# Editing a nanobody against a cupredoxin domain

A surface that mixes oily and charged side chains poses a chemical problem: a binder must shield the first kind from water without burying the second unpartnered. The loops of a cupredoxin domain-containing protein from Sphingomonadaceae presented such a site to a 125-residue nanobody.

Target: MAWSRAIAHVSVAAVLFAVTGEAAGESVSGRQSRTFTIVIDKMAFGSASPDLRVGDAVVWINRDLFRHTATALDKSFDVDLEPGKSARITLTRPGVIAFVCRYHPGMKGKLQVHERR

Starting nanobody: QVQLQESGGGLVQAGGSLRLSCAASGHILGIYQAGWFRQAPGKEREFVGAILGSDGRTSYADSVKDRFTISRDNAKNTVYLEMNNLKPEDTAVYYCAARVVIPVGGKPSVSDGYWGQGTQVTVSS

Predicted starting complex, target first:
């Protein structure tokens, strides 16, 4: 991305992926927790993976020059992102989770979260 | 190549005003989004405000809301930051950032972000 190339001193959030808690013994249920990324760009939420499950992480990345939130209507997550920032959540509930940006009416999305198994 | 050129920085007394300009040049079709960021010594760069090129809608950091105004002149591909009632805590290097519309394979496309070199604003007590 031209951001990192243009200015070497840009300290826009470093996205750190910390994978904690995956023990070697969890493979019996068929899969490990995964991390997925949703990019906010052009005043819109990027597409969510259809494979999300409880225990997976979502990293929200704001590529706009506008402040955005990803706020779940069921209150299961609320991230507030200044331009260029990112945040990580862990999915805790199965089902269809609708979310909005609190600053921009009409910015909406849904996550389809499957049960862990 | 797309370049951003900043101007208007300098020294000003507390309570004063200053206007920064950011002109975009190159083979661009227009400004998609533009914004201002600032970095004080020992602090992370922080968002100041932004403007959409299409409709002029703006967004501001809480710390500058009601004191700073962003505007644009689409004919000149230029974005402005009008800073009023300046305070010593506004002292920082101010950076312009913009995403522009460029032709890619004959189609308009929104670029990655470009950054200016920064301009120093110093507010004396």
């Amino acid at each position: 991305m031209a951001w990192s190339r243009a200015i070497a001193h840009v300290s826009v959030a470093a996205v750190l992926f910390a994978v904690t808690g995956e023990a070697a013994g969890e493979s019996v249920s068929g899969r490990q927790s995964r991390t997925f990324t949703i990019v906010i760009d052009k005043m819109a939420f990027g597409s969510a993976s259809p494979d999300l499950r409880v225990g997976d992480a979502v990293v929200w990345i704001n590529r706009d020059l506008f402040r955005h939130t990803a706020t779940a209507l069921d209150k299961s997550f609320d991230v507030d992102l200044e331009p260029g920032k990112s945040a990580r959540i862990t999915l805790t509930r199965p089902g269809v989770i609708a979310f909005v940006c609190r600053y921009h009416p009409g910015m909406k999305g849904k996550l389809q979260v499957h049960e862990r198994r | 190549q797309v370049q951003l050129q900043e101007s208007g920085g300098g020294l000003v007394q507390a309570g004063g005003s200053l206007r920064l300009s950011c002109a975009a040049s190159g083979h661009i079709l227009g400004i998609y989004q533009a914004g201002w960021f600032r970095q004080a010594p020992g602090k992370e760069r922080e968002f100041v405000g932004a403007i959409l090129g299409s409709d002029g809608r703006t967004s501001y950091a809480d710390s500058v809301k009601d004191r700073f105004t962003i505007s644009r002149d689409n004919a000149k591909n230029t974005v402005y930051l009008e800073m009023n009632n300046l305070k010593p805590e506004d002292t920082a290097v101010y950076y312009c950032a913009a995403r522009v519309v460029i032709p890619v394979g004959g189609k308009p496309s929104v670029s990655d972000g470009y950054w200016g070199q920064g301009t120093q604003v110093t507010v004396s007590s």

All structures, and the effect of every edit, were inferred by computation rather than measured. Each variant was built on the running best and compared with it. Numbering is sequential along each chain, not by an antibody scheme.

## R99F

Binder Arg99, in CDR3, became phenylalanine. Its contacts were unknown because the starting design could not be placed reliably on the target. Put simply, R99F was predicted to make the binder stick less tightly. The variant's placement was also uncertain, so contacts could not explain the result. Arg99 stayed.

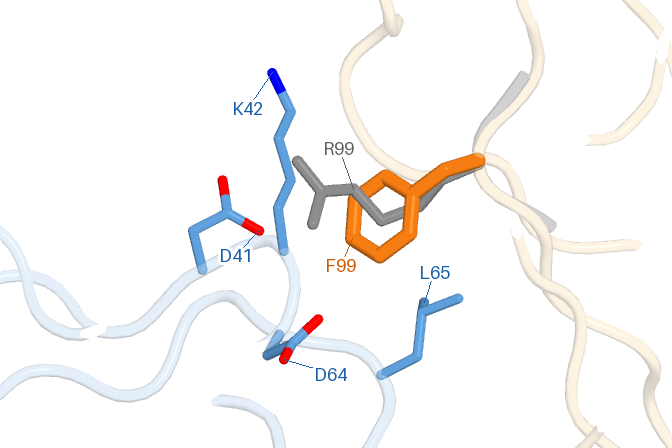
R99F near target Asp41, Lys42, Asp64 and Leu65, with the old binder laid onto the new pose, the old side chain gray, the new one orange and target residues blue. In every panel, a dashed line is a polar contact in that particular model; the text follows the consensus of the predictions, so the two can differ.

## G113P

Binder Gly113, in CDR3 and likewise without assignable contacts, became proline. G113P was computed to be highly favorable for binding and gave the new running best. The nanobody now had a credible pose, with Pro113 just grazing target Leu65. So light a contact suggests that the gain came from proline restricting a backbone that glycine had left flexible.

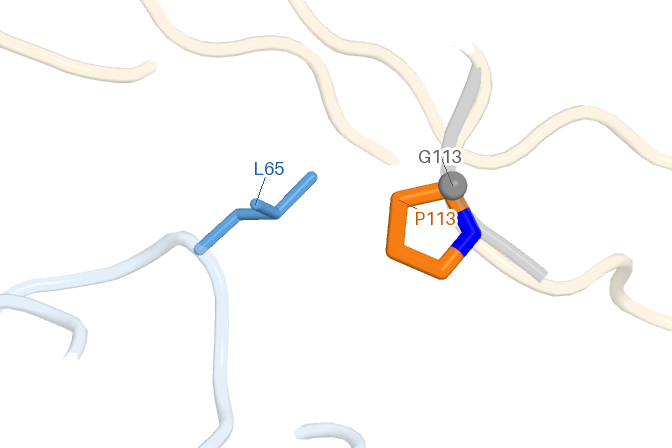
G113P beside target Leu65, with the old binder laid onto the new pose.

## A50L

Binder Ala50 in CDR2, which rested against target Phe66, became leucine. The change badly hurt predicted binding and was dropped. No reliable pose remained, probably because the larger side chain took up room that Phe66 needed.

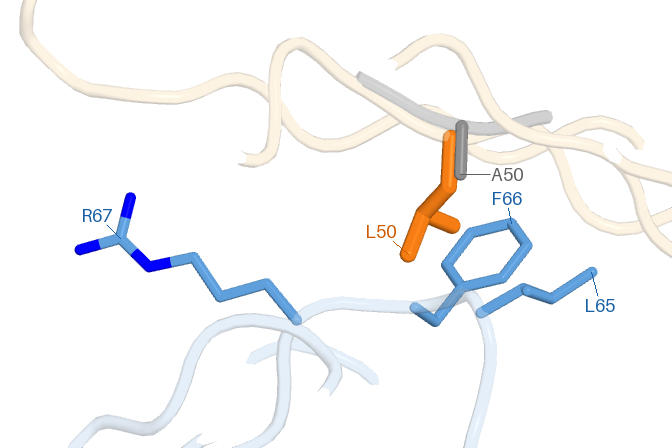
A50L near target Leu65, Phe66 and Arg67, with the variant laid onto the earlier pose.

## Y32H

Binder Tyr32 in CDR1, which brushed target Lys42 and Met43, became histidine. The prediction was a poorer binder than the running best, so tyrosine stayed. His32 packed against Lys42 while binder Arg99 stopped doing so, and binder Gln33 gained contacts with target Asp64 and Leu65. These mixed shifts did not clearly explain the decline.

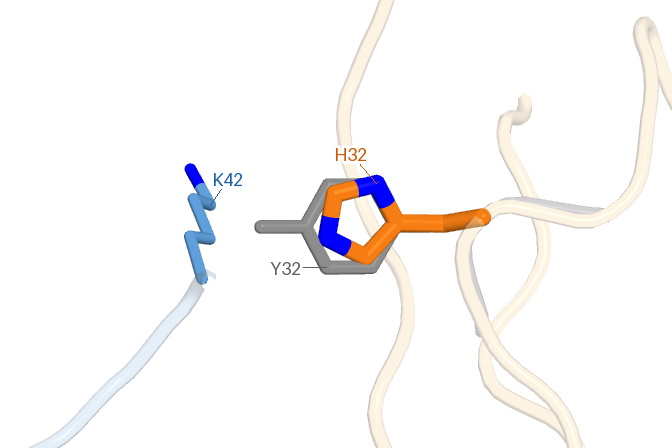
Y32H beside target Lys42, with the old binder laid onto the new pose.

## Q33I

Binder Gln33 in CDR1, which hydrogen-bonded to target Asp64 and lay against Leu65 and Phe66, became isoleucine. The binder was expected to stick about as before, and the edit was not kept. Ile33 preserved the packing without the hydrogen bond, while binder Arg57 gained one to the backbone of target Tyr103. That bond, or the more hydrophobic packing, may have offset the loss.

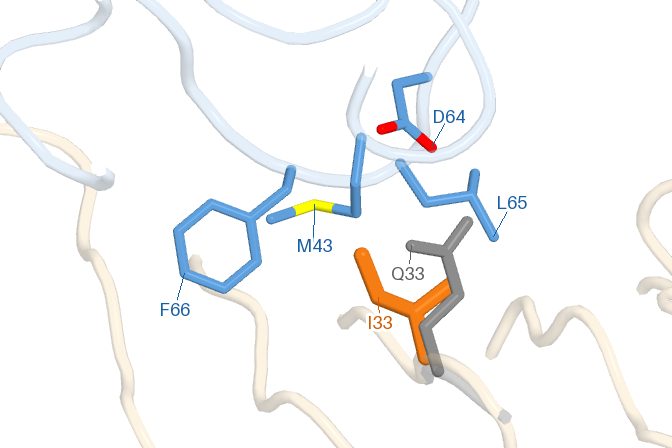
Q33I among target Met43, Asp64, Leu65 and Phe66.

## P113F

Binder Pro113, in light contact with target Leu65, became phenylalanine. P113F was modelled as very unfavorable for binding, and proline stayed. Phe113 packed against Leu65 and other contacts formed nearby, but binder Ala97 lost Leu65, Gln33 lost target Phe66, and Asp62 lost its salt bridge to target Arg67. With both glycine and phenylalanine far behind, proline's backbone constraint seemed more valuable than bulk.

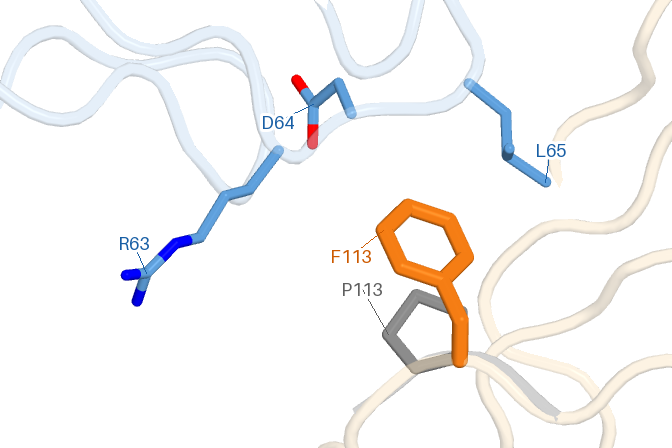
P113F near target Arg63, Asp64 and Leu65, with the old binder laid onto the new pose.

## I51A

Binder Ile51 in CDR2, which scarcely reached target Phe66, became alanine. The change hurt computed binding and was discarded. The faint contact persisted, but binder Phe47 left target Glu82, and the salt bridge from binder Asp62 to target Arg67 disappeared. Ile51 may support the nanobody's own structure, so that shrinking it disturbed other positions.

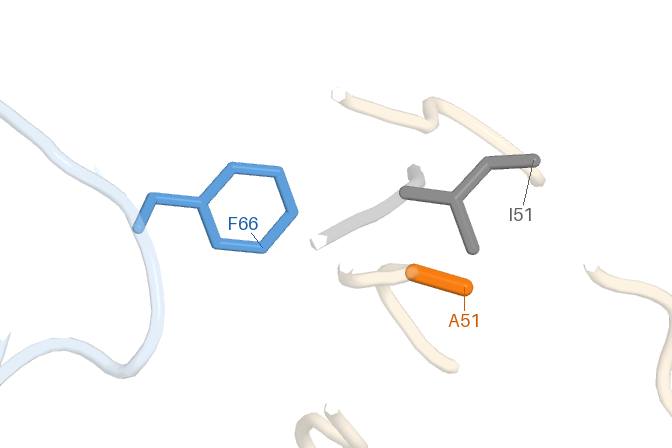
I51A near target Phe66.

## A97E

Binder Ala97 in CDR3, which sat against target Leu65, became glutamate. The result was predicted to be a much poorer binder than the running best, so alanine stayed. The variant could not be placed with confidence. A longer, charged side chain probably fitted badly against leucine, which offers nothing to replace the water that a carboxylate gives up.

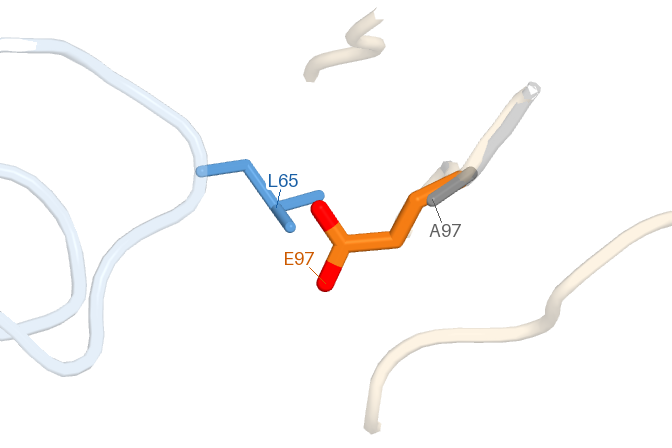
A97E beside target Leu65, with the variant laid onto the earlier pose.

## R57S

Binder Arg57 in CDR2, which skimmed target Phe66, Tyr103, His104 and Pro105, became serine. In short, R57S was predicted to tighten binding, and it joined the running best. Ser57 kept only a slight touch on Phe66. A long, charged side chain without a firm partner may have cost more at the interface edge than it contributed.

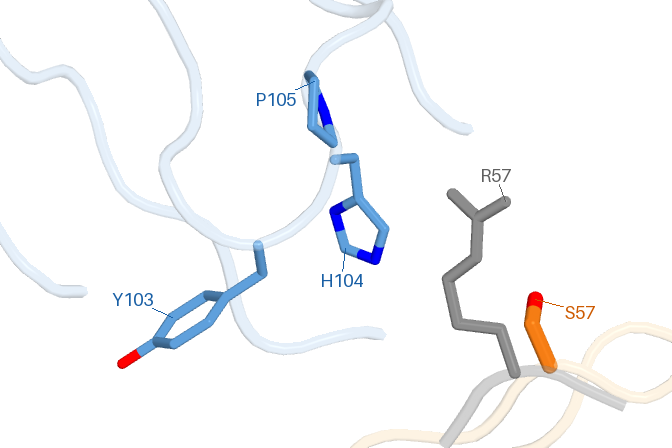
R57S near target Tyr103, His104 and Pro105.

## Y32F, A97L and V110I

Three binder residues changed together: Tyr32, which grazed target Lys42 and Met43; Ala97, which met target Leu65; and Val110 in CDR3, which leaned on Lys42. The combination was strongly unfavorable for modelled binding and was abandoned. Each new side chain packed against those same partners, and binder Ala50 reached Leu65, but binder Phe47 lost target Glu82. Crowding at position 97 would agree with A97E, although no edit could be blamed individually.

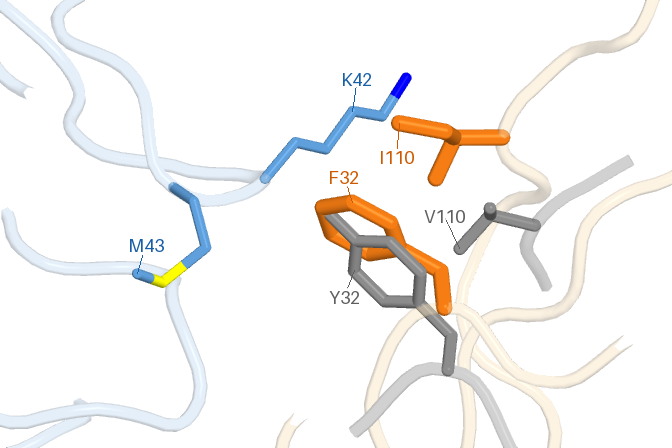
Y32F and V110I beside target Lys42 and Met43.

## G106R

Binder Gly106 in CDR3, which had no lasting contact with the target, became arginine. The change was neutral for predicted binding and was not carried forward. Arg106 found no partner either, and probably faced solvent.

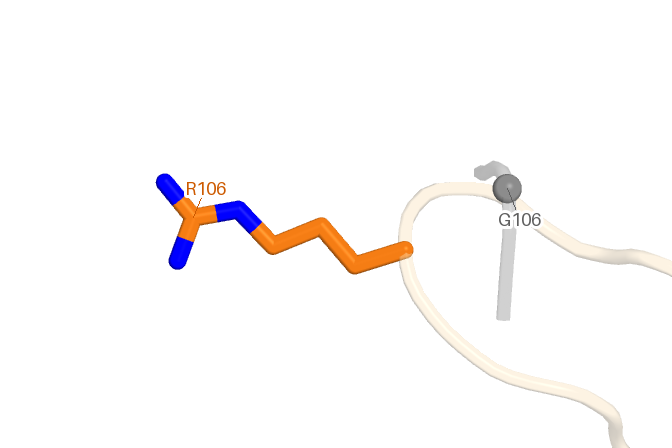
G106R, with the old binder laid onto the new pose and no target residue close enough to draw.

## G53M, P103L and P108R

Binder Gly53 in CDR2 and Pro103 and Pro108 in CDR3 were replaced together; none had consistently touched the target. The prediction was a better binder than the running best, and all three edits were kept.

The new residues made no steady contacts either. However, binder Gln33 switched its hydrogen bond from target Asp64 to the Leu65 backbone. Binder Arg99 packed against Leu65 and no longer lay near the like charge of target Lys42, while binder Leu52 lost target Met43. The loops may have settled into a better arrangement, but the credit could not be divided among the edits.

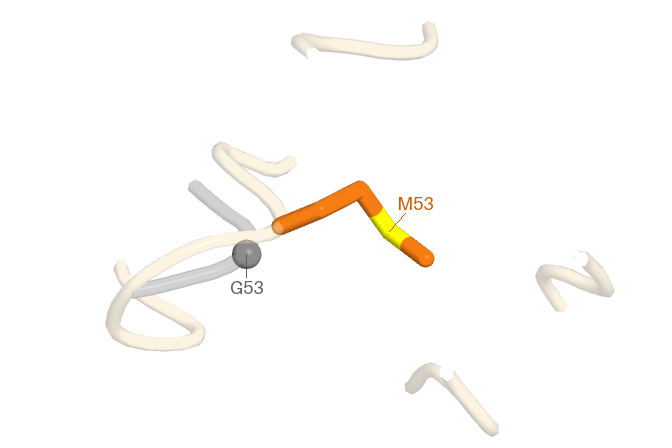
G53M, with no target residue close enough to draw.

## D112P

Binder Asp112 in CDR3, also without a regular target partner, became proline. Put simply, D112P was expected to make the binder stick more tightly, and it entered the running best. Pro112 gained no contact that would explain this. Next to Pro113, it may have further stiffened the loop, though removing a negative charge could also have mattered.

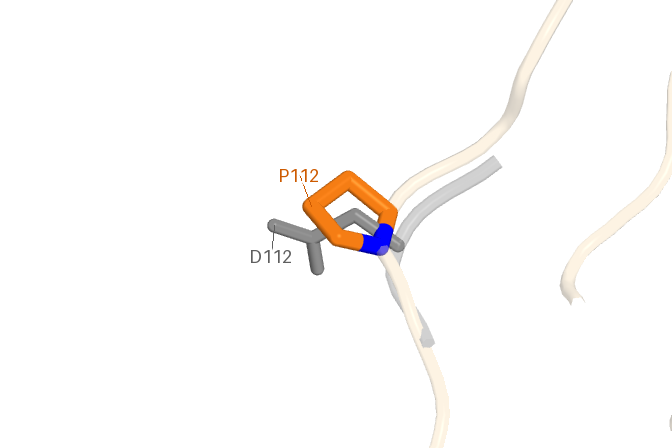
D112P, with no target residue near enough to show.

## R99Y

Binder Arg99 became tyrosine. The arginine had formed salt bridges with target Asp41 and Asp64, hydrogen-bonded to the Arg63 backbone and packed against Leu65. R99Y was computed to be severely unfavorable for binding, so arginine stayed.

Tyr99 kept the backbone bond, hydrogen-bonded to Asp41 and packed against target Asp41, Lys42 and Leu65, while contacts elsewhere shifted. Both salt bridges were gone. Since phenylalanine had also fared worse here, a neutral ring seemed a poor substitute for a positive charge between two carboxylates.

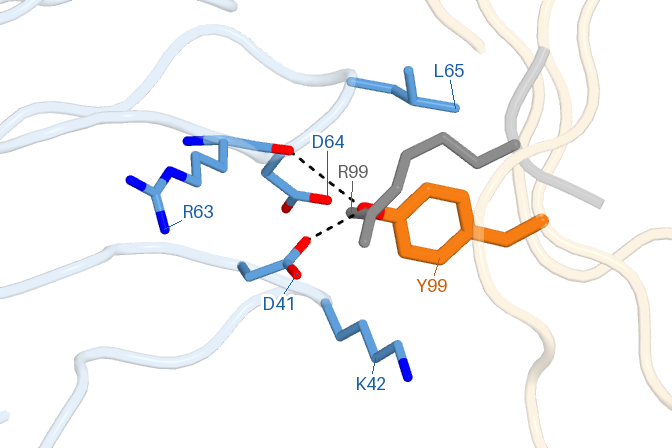
R99Y among target Asp41, Lys42, Arg63, Asp64 and Leu65.

## I51F

Binder Ile51, still at the fringe of target Phe66, became phenylalanine. The change weakened predicted binding and was set aside. Phe51 only grazed Phe66, and binder Phe47 lost its packing against target Arg67. With smaller and larger replacements both worse, isoleucine's shape probably suited its surroundings within the nanobody.

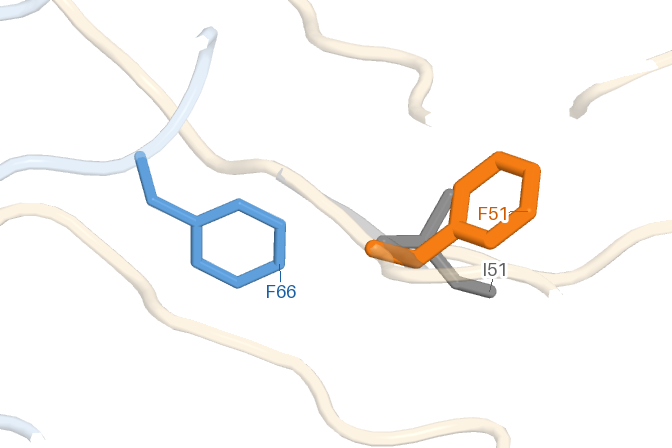
I51F near target Phe66, with the old binder laid onto the new pose.

## T58V

Binder Thr58 in CDR2, in marginal contact with target Phe66, became valine. Expected binding was on par with the running best, and threonine stayed. The similarly shaped Val58 made the same slight contact, suggesting that the hydroxyl mattered little.

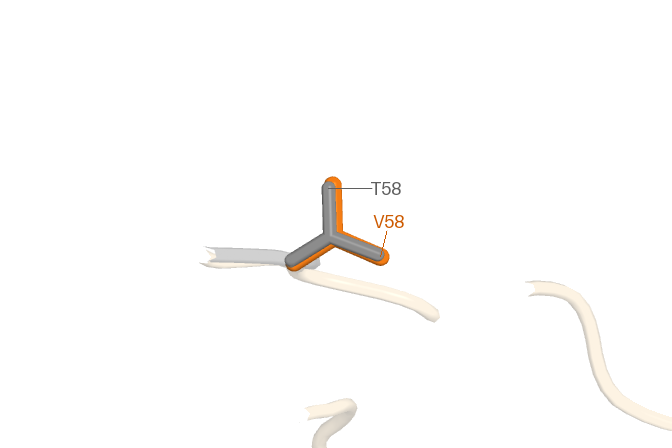
T58V, with no target residue close enough to draw.

## The resulting design

The best design overall carried G53M, R57S, P103L, P108R, D112P and G113P. It was predicted to bind far better than the start, with a confidently modelled interface.

Final nanobody: QVQLQESGGGLVQAGGSLRLSCAASGHILGIYQAGWFRQAPGKEREFVGAILMSDGSTSYADSVKDRFTISRDNAKNTVYLEMNNLKPEDTAVYYCAARVVILVGGKRSVSPPYWGQGTQVTVSS

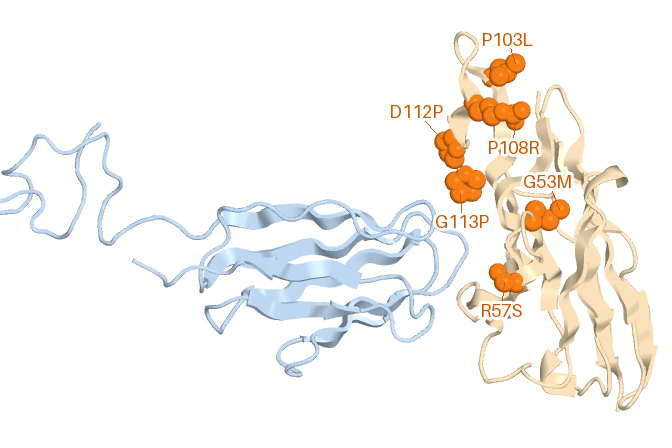
The final complex, with the target pale blue, the binder pale orange and side chains that differ from the start as orange spheres.

## What this target wants from a binder

The predictions favored a close-fitting cover over target Leu65 and Phe66. Binder Phe37, Ala97, Arg99 and Pro113 surrounded the leucine, while Ala50, Leu52 and Ser59 met the phenylalanine. Binder Gln33 touched both, and isoleucine was tolerated in its place. Framework aromatics extended the surface, with Phe37 on target Pro83 and Phe47 on target Arg67, Glu82 and Pro83. Binder Tyr32 and Val110 packed against target Lys42.

They also favored arginine at binder position 99 to pair with target Asp41 and Asp64, small side chains at 50, 57 and 97, tyrosine at 32, isoleucine at 51, and prolines at 112 and 113, probably for loop shape. They disfavored aromatic replacements at 99 or 113, added bulk at 50 and an acidic residue at 97. Extra packing alone was a poor guide: the improvements came from positions that had little or no established contact with the target.